Student: Which surface of the target does this nanobody cover? The target is a nuclear transport factor 2 family protein from Algoriphagus.

Target sequence: MSMTEKEQILICEAKFLRAMASGDLALLDSLLDSRLVFHIPSGQFMTKEMDLENFRSVPMKMHQISSEEPIISVFEGVSIVSVVVHLNAEYSGKPVQGKFRHIRIWKKSRENAWKVIGGSGIMLQ

Starting nanobody: QVQLQESGGGLVQAGGSLRLSCTYSGQTSSINWMGWFRQAPGKERETVATINRSGSIAQYADAVKGRFTISRDNAKDTVYLEMNSLKPEDTAVYYCASIIYFGGFELSGNWGQGTQVTVSS

The two are predicted to dock like this:
């Protein structure tokens, strides 16, 4: 039974959250397009290289990262995901937590692999 | 714990220059991104400039591009903001902070106490 593009994107979203939670740089690298355009809540632009460098160097310990209320729109090889993400983590021994609404844009490559090509987040608290 | 201390603020006439310094101490091995932020009376705090650990990548708010330069000296555990061609609109308390960016999340790190910059017309 073949999966719909929506079902494929739900799997990709789960992989993305798992990669962040475990610090799996290889998986993150495979899910991010090299030309990624991303804005963080402060409005600053972040590249793929910046994002991967943060995972490499930041002493973040994830206790919980989960998502809810996904809205997924599929446009023949492109998908827009709006999702509420909950983060409970520890940065250098200091607890950090937050609630965010993320939008992520996925594009299917020639190899039928989905990659994030853009996104943004806002803090919901 | 990371502690941050700003210095170099003061009163300056429009068109003038100031250099702000932010010295950080403590568990500094965990600091990767640093930023300068400002808050004018009655306004929300805004990002002025950010810089990565190596100092190779810096980003600026549009309002300060070409006038302000962020830099860091990791041997001195210090981040700088060179402010040139100052305008009365630049009047604010300036804060240094570490920035935690992680997987699409922006989380507050540690903040300094702030240093006042006043630009007179």
């Amino acid at each position: 039974m073949s999966m719909t593009e929506k079902e494929q994107i739900l799997i990709c979203e789960a992989k993305f959250l798992r990669a962040m939670a475990s610090g799996d740089l290889a998986l993150l690298d495979s899910l991010l397009d090299s030309r990624l355009v991303f804005h963080i809540p402060s409005g600053q632009f972040m590249t793929k290289e910046m994002d991967l460098e943060n995972f490499r160097s930041v002493p973040m310990k994830m206790h919980q990262i989960s998502s809810e209320e996904p809205i997924i729109s599929v446009f023949e090889g492109v998908s827009i995901v709006s999702v509420v993400v909950h983060l409970n983590a520890e940065y250098s021994g200091k607890p950090v937590q937050g609630k965010f609404r993320h939008i992520r844009i996925w594009k299917k490559s020639r190899e039928n692999a989905w990659k994030v090509i853009g996104g943004s987040g806002i803090m919901l608290q | 714990q990371v502690q941050l201390q700003e210095s170099g603020g003061g009163l300056v006439q429009a068109g003038g220059s100031l250099r702000l310094s932010c010295t950080y101490s403590g568990q500094t091995s965990s600091i990767n991104w640093m930023g300068w932020f400002r808050q004018a009376p009655g306004k929300e705090r805004e990002t002025v400039a950010t810089i990565n650990r190596s100092g190779s990548i810096a980003q600026y708010a549009d309002a300060v591009k070409g006038r302000f330069t962020i830099s860091r000296d990791n041997a001195k555990d210090t981040v700088y903001l060179e402010m040139n061609s100052l305008k009365p609109e630049d009047t604010a308390v300036y804060y240094c902070a570490s920035i935690i960016y992680f997987g699409g999340f922006e989380l507050s790190g540690n903040w300094g106490q702030g240093t006042q910059v006043t630009v007179s017309s």

Tutor: It covers a largely hydrophobic surface formed by strands, helices and loops, with polar groups among them. Its third binding loop, CDR3, supplies most of the contact, assisted by CDR1 and CDR2. All structures and binding effects here are computed predictions, not bench measurements. Numbering is sequential along each chain and follows no antibody scheme.

Student: What does the binder replacement p.Gly104Ser do in CDR3?

Tutor: The modelled interaction gets stronger, making this candidate the running best. Glycine's backbone hydrogen-bonds to target His102. Serine instead rests against target Phe38 and bonds to Asp51 through both backbone and side chain, so a small polar group seems to fill useful space.

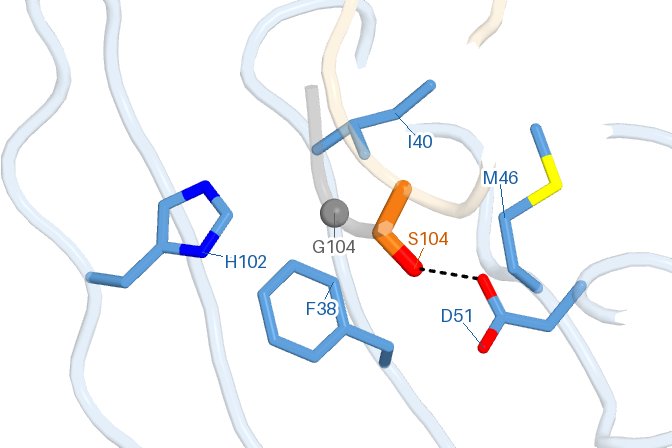
Binder p.Gly104Ser, old residue in gray and new in orange, with target Phe38, Asp51 and His102 in blue. Dashes in these pictures mark polar contacts in a single prediction; some don't hold up in repeat predictions, and the text doesn't count them.

Student: And p.Ile99Met/p.Phe102Trp, also in CDR3?

Tutor: The pair is predicted to be helpful and is carried forward. Tryptophan keeps phenylalanine's contacts with target Phe55, Val58, Met60, Met62 and Leu87, reaches Met20 and Ile65, and hydrogen-bonds to the Val58 backbone. Binder Met99 only grazes target Gln44, so the larger ring is a plausible explanation, though neither replacement is tested alone.

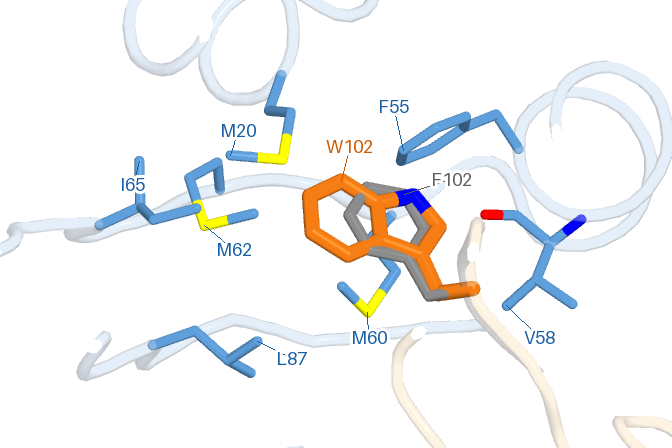
Binder p.Phe102Trp among target Met20, Phe55, Val58, Met60, Met62 and Ile65.

Student: What about p.Met99Phe/p.Tyr101Arg/p.Gly103Ala/p.Phe105Thr?

Tutor: The modelled interaction gets much weaker. Binder Arg101 lacks tyrosine's hydrogen bonds to target Ser42 and Gln44, and binder Ala103 loses the backbone bond to target Asn54. The small Thr105 gives up packing against target Met20, Val85 and Leu87. Any of these CDR3 losses could matter.

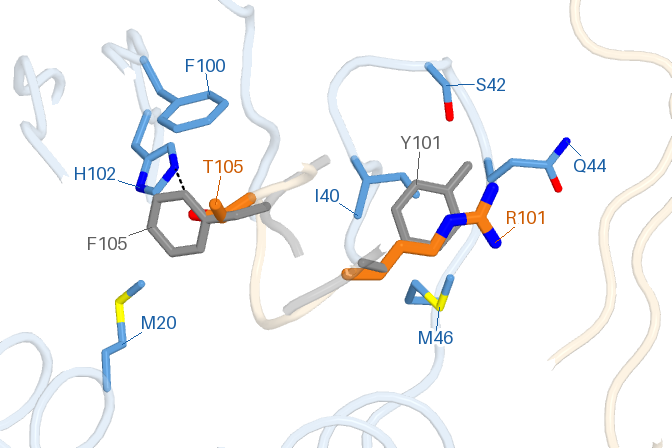
Binder p.Tyr101Arg/p.Phe105Thr with target Met20, Ser42, Gln44 and Phe100.

Student: How does p.Ser30Ala/p.Asn32Asp fare in CDR1?

Tutor: It is predicted to be very harmful. Binder Ala30 still meets target Tyr91, but Asp32 loses asparagine's hydrogen bond to target Ser57 and most of its contact with Val58. A charge beside that nonpolar side chain may be costly, although the two effects cannot be separated.

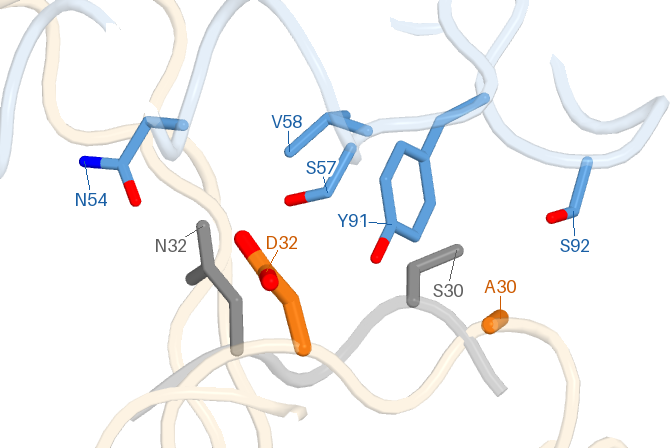
Binder p.Ser30Ala/p.Asn32Asp near target Ser57, Val58 and Tyr91.

Student: What comes of p.Ser29Gly/p.Phe105Trp?

Tutor: The modelled interaction gets weaker. Binder position 29, in CDR1, only brushes target Tyr91 either way. Trp105 keeps phenylalanine's partners and adds a hydrogen bond to target His102, but binder Trp102 loses target Ile65. Perhaps the two bulky rings compete for room.

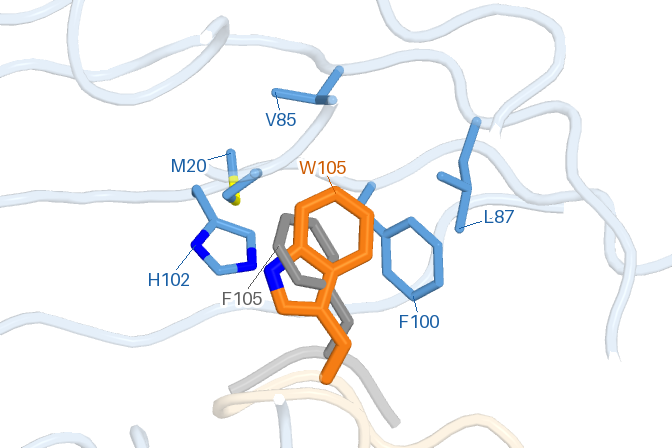
Binder p.Phe105Trp with target Met20, Val85, Leu87, Phe100 and His102.

Student: And p.Ser29Gly/p.Ser30Ala/p.Ile57Phe/p.Gly103Asp?

Tutor: This candidate is predicted to be very harmful, and the binder cannot be placed reliably. In the running best, CDR2's Ile57 lies against target Met50, and binder Gly103 bonds to target Asn54. An aspartate near target Asp51 might be repelled, but there are no trustworthy new contacts to check.

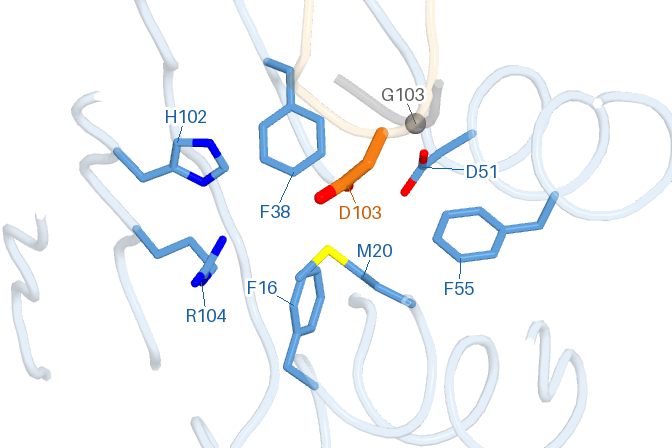
Binder p.Gly103Asp with target Phe16, Met20, Asp51 and Phe55.

Student: What happens with p.Gln59Val/p.Ser104Tyr?

Tutor: The modelled interaction weakens. In CDR2, valine keeps contact with target Met50 but cannot reproduce glutamine's hydrogen bonds to target Gln44 and the Phe45 backbone. Binder Tyr104 touches more of the target, including Phe16 and His102, yet loses the backbone bond to Asp51. The added packing apparently fails to repay the lost bonds.

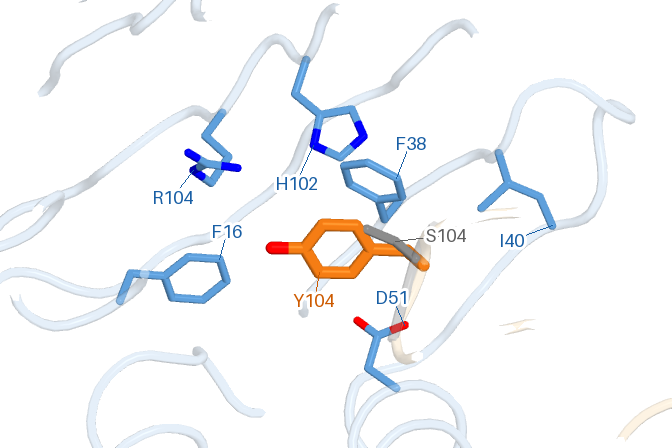
Binder p.Ser104Tyr among target Phe16, Phe38, Asp51 and His102.

Student: What does p.Ser108Asp do in CDR3?

Tutor: It is predicted to be harmless, with no clear gain, so it is not kept. Serine has no steady partner, whereas aspartate forms a salt bridge with target Lys94. Meanwhile, binder Asn32 loses target Val58 and binder Tyr101 loses its bond to target Ser42, which may cancel the benefit.

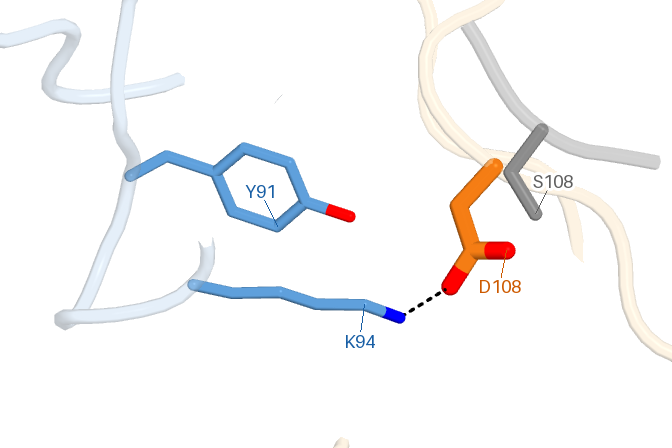
Binder p.Ser108Asp beside target Tyr91 and Lys94.

Student: How about p.Asn32Tyr/p.Ser104Gln/p.Phe105Asn/p.Leu107Val?

Tutor: The modelled interaction gets far weaker, with no dependable arrangement of the complex. Binder Phe105 normally lies among nonpolar target residues such as Leu87 and Phe100, and binder Leu107 against target Met60 and Val96. Polar or shorter substitutes may cover these poorly, but the cause is unresolved.

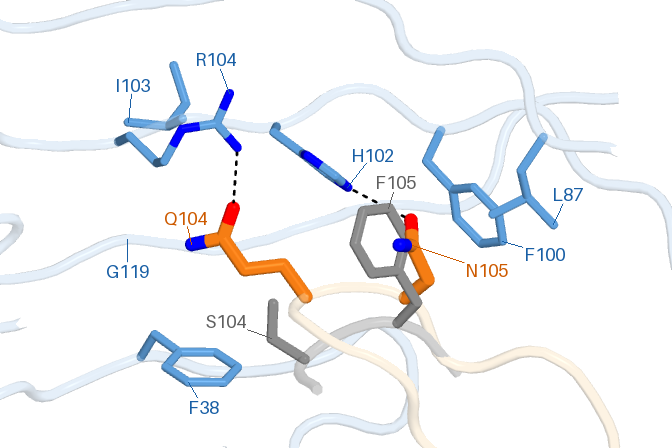
Binder p.Ser104Gln/p.Phe105Asn with target Phe38, Leu87, Phe100 and His102.

Student: And p.Tyr101Phe/p.Trp102Phe/p.Phe105Tyr/p.Glu106Val?

Tutor: Together they are predicted to be very harmful, leaving the binder's placement uncertain. Aromatic swaps look mild, but these remove the hydrogen-bonding groups of binder Tyr101 and Trp102 and add a hydroxyl at a mostly nonpolar site. Binder Glu106 makes only light contact beforehand, though its replacement could contribute too.

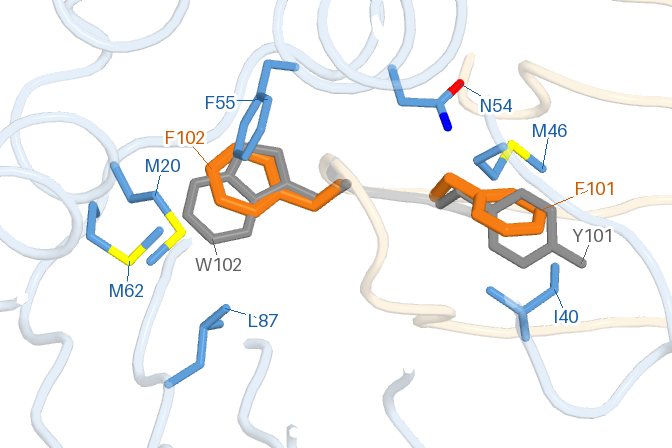
Binder p.Tyr101Phe/p.Trp102Phe with target Ile40, Met46, Phe55 and Met62.

Student: What about p.Ser30Gly/p.Arg53Lys/p.Ile100Val/p.Phe105Met?

Tutor: The modelled interaction gets stronger, and all four enter the running best. Binder Val100 keeps target Val58 and adds Tyr91. Flexible Met105 holds target Leu87, Phe100 and His102 while releasing Met20 and Val85. Binder Gly30 and CDR2's Lys53 touch less than their predecessors, but binder Ser29 gains a hydrogen bond to target Ser92, and binder Leu107 reaches target Tyr91. The loops may settle better around that tyrosine, though no single replacement can take the credit.

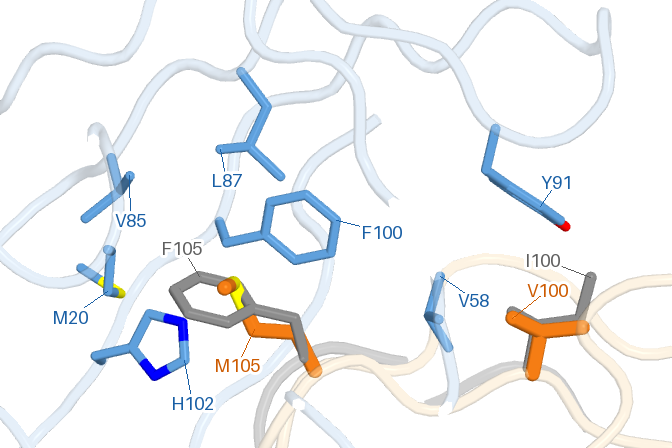
Binder p.Ile100Val/p.Phe105Met with target Val58, Leu87, Tyr91 and Phe100.

Student: How does p.Leu107Phe compare with that?

Tutor: It is predicted to be harmful. Both side chains contact target Met60 and Val96, but phenylalanine trades Tyr91 for Leu87 and Phe100. This suggests that leucine's shape suits the site better than a ring with more partners.

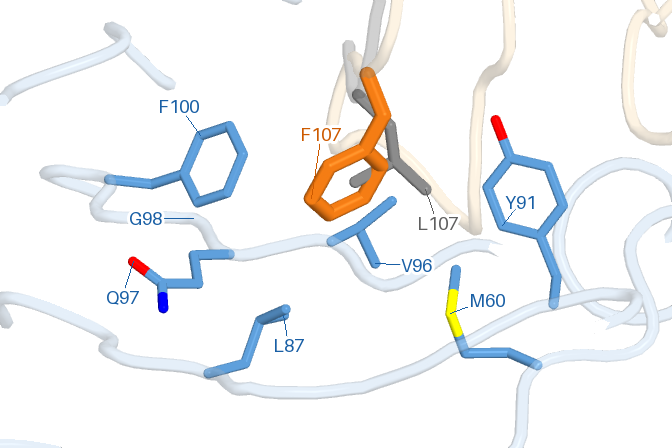
Binder p.Leu107Phe among target Met60, Leu87, Tyr91, Val96 and Phe100.

Student: And p.Tyr101Gln?

Tutor: Here the modelled interaction gets weaker. Glutamine hydrogen-bonds to target Gln44 and Asn54 but lacks the ring's packing against Ile40 and Met46. Binder Val100 and Leu107 also lose target Tyr91. Polar bonds alone seem unable to stand in for tyrosine's broad face.

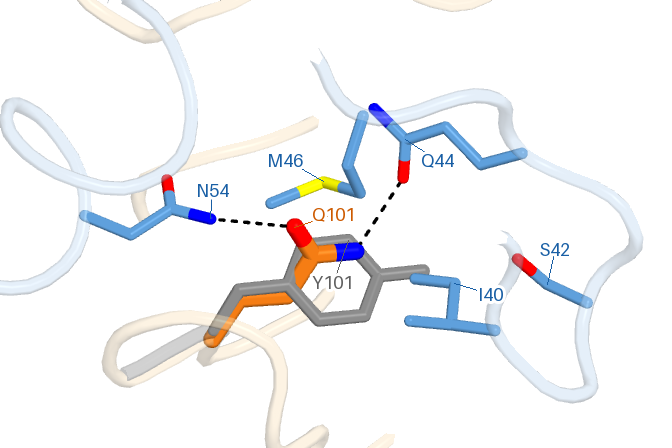
Binder p.Tyr101Gln with target Ile40, Gln44, Met46 and Asn54.

Student: What follows from p.Ile57Phe/p.Met99Asn/p.Ser104His/p.Leu107Trp?

Tutor: The modelled interaction becomes much weaker, and no credible binding geometry emerges. Larger rings replace side chains that fit against target Met50, Phe38 and Val96, so crowding is possible, but that is only an inference.

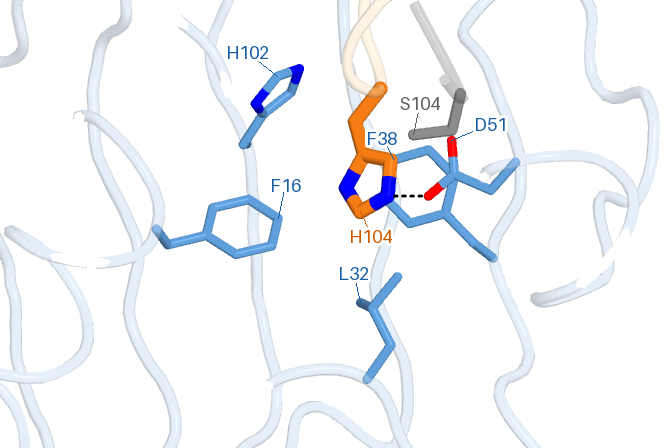
Binder p.Ser104His near target Phe16, Phe38, Asp51 and His102.

Student: What does p.Gly103Val do alone?

Tutor: It is predicted to be very harmful. Valine gains contact with target Phe16, Met20 and Phe55, but glycine's backbone bond to target Asn54 disappears, and binder Tyr101 loses its hold on target Gln44. The alanine candidate loses the Asn54 bond too, so glycine probably permits a loop shape that side chains disturb.

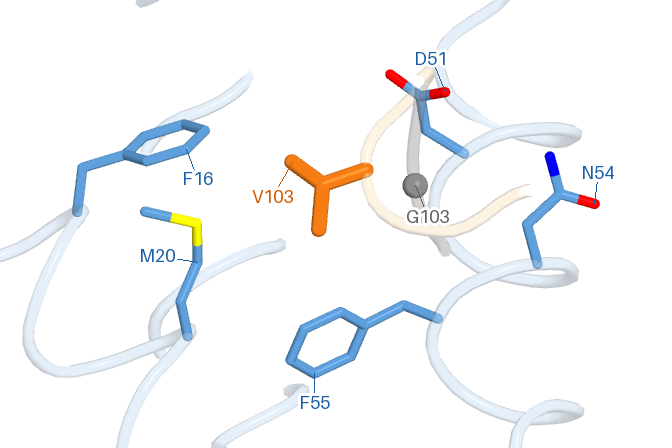
Binder p.Gly103Val with target Phe16, Met20, Asn54 and Phe55.

Student: And p.Ser29Pro/p.Asn32Thr/p.Val100Glu/p.Ser104Lys?

Tutor: The modelled interaction gets far weaker, and the complex is too uncertain to read. The CDR1 replacements alter the partners of target Ser92 and Ser57, while the others put charges where the binder meets target Val58, Tyr91 and Phe38. Burying those charges could be expensive.

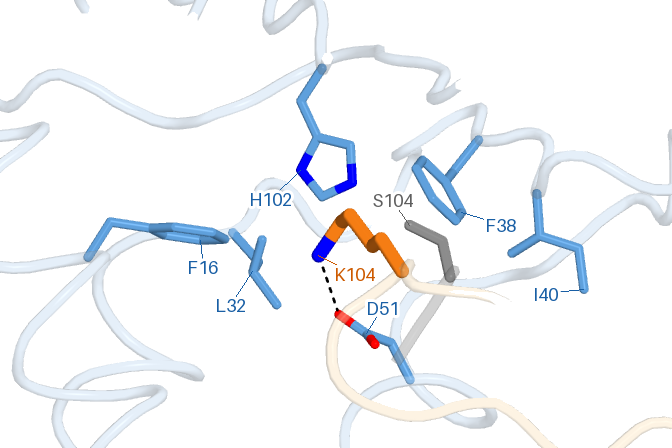
Binder p.Ser104Lys with target Phe38, Ile40, Asp51 and His102.

Student: What about p.Ser104Thr?

Tutor: It is predicted to be helpful and joins the running best. Threonine preserves serine's contact with target Phe38 and its backbone bond to Asp51, and also reaches Ile40. Its extra methyl group probably fills a small hydrophobic gap.

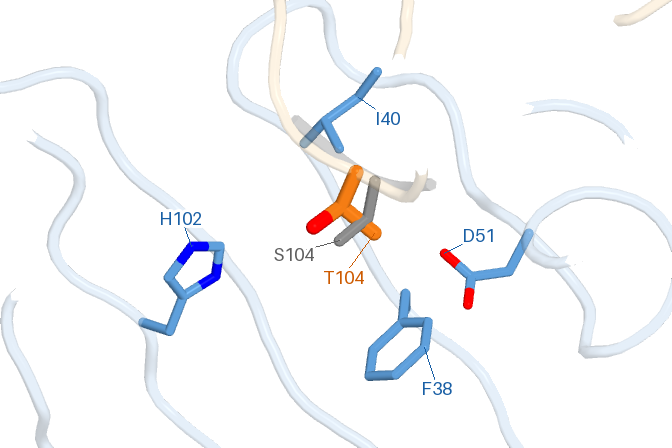
Binder p.Ser104Thr with target Phe38, Ile40, Asp51 and His102.

Student: Which candidate is best overall?

Tutor: That one. Relative to the start it carries p.Ser30Gly/p.Arg53Lys/p.Ile99Met/p.Ile100Val/p.Phe102Trp/p.Gly104Thr/p.Phe105Met. Its modelled interaction is much stronger, and its interface is predicted with confidence.

Final nanobody: QVQLQESGGGLVQAGGSLRLSCTYSGQTSGINWMGWFRQAPGKERETVATINKSGSIAQYADAVKGRFTISRDNAKDTVYLEMNSLKPEDTAVYYCASMVYWGTMELSGNWGQGTQVTVSS

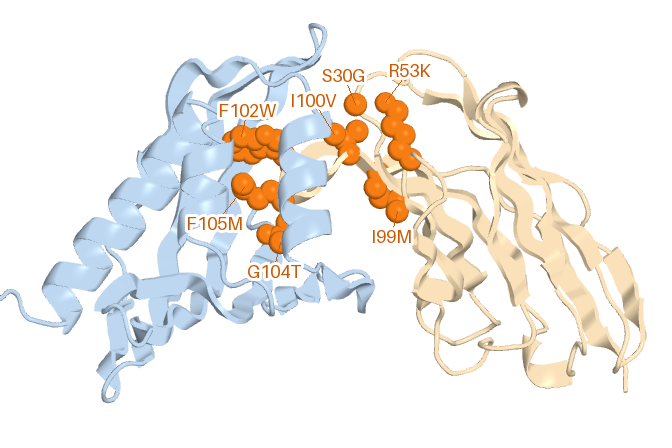
The whole final complex, with the target pale blue, the binder pale orange and side chains that differ from the start as orange spheres.

Student: So what does this target want from a binder?

Tutor: The predictions favor a closely fitted CDR3. Binder Tyr101 supplies a ring against target Ile40 and Met46, plus a hydrogen bond to Gln44. Binder Trp102 spreads across the hydrophobic patch around target Phe55 and Met62. Glycine suits position 103, and a small side chain, best of all threonine, suits 104, preserving backbone bonds to target Asn54 and Asp51. Moderately sized nonpolar residues, binder Val100, Met105 and Leu107, cover the region around target Tyr91 and Phe100.

Around that core, they favor keeping the hydrogen bonds of binder Ser29, Asn32, Trp33 and Gln59 and the packing of Ile57, though none is tested alone. They disfavor a side chain at 103, losing the ring at 101 and adding one at 107. Candidates with bulky residues at 104 or small polar ones at 105 also fare poorly, always alongside other replacements. Above all, the predictions favor extra packing when it leaves the loop's existing fit intact.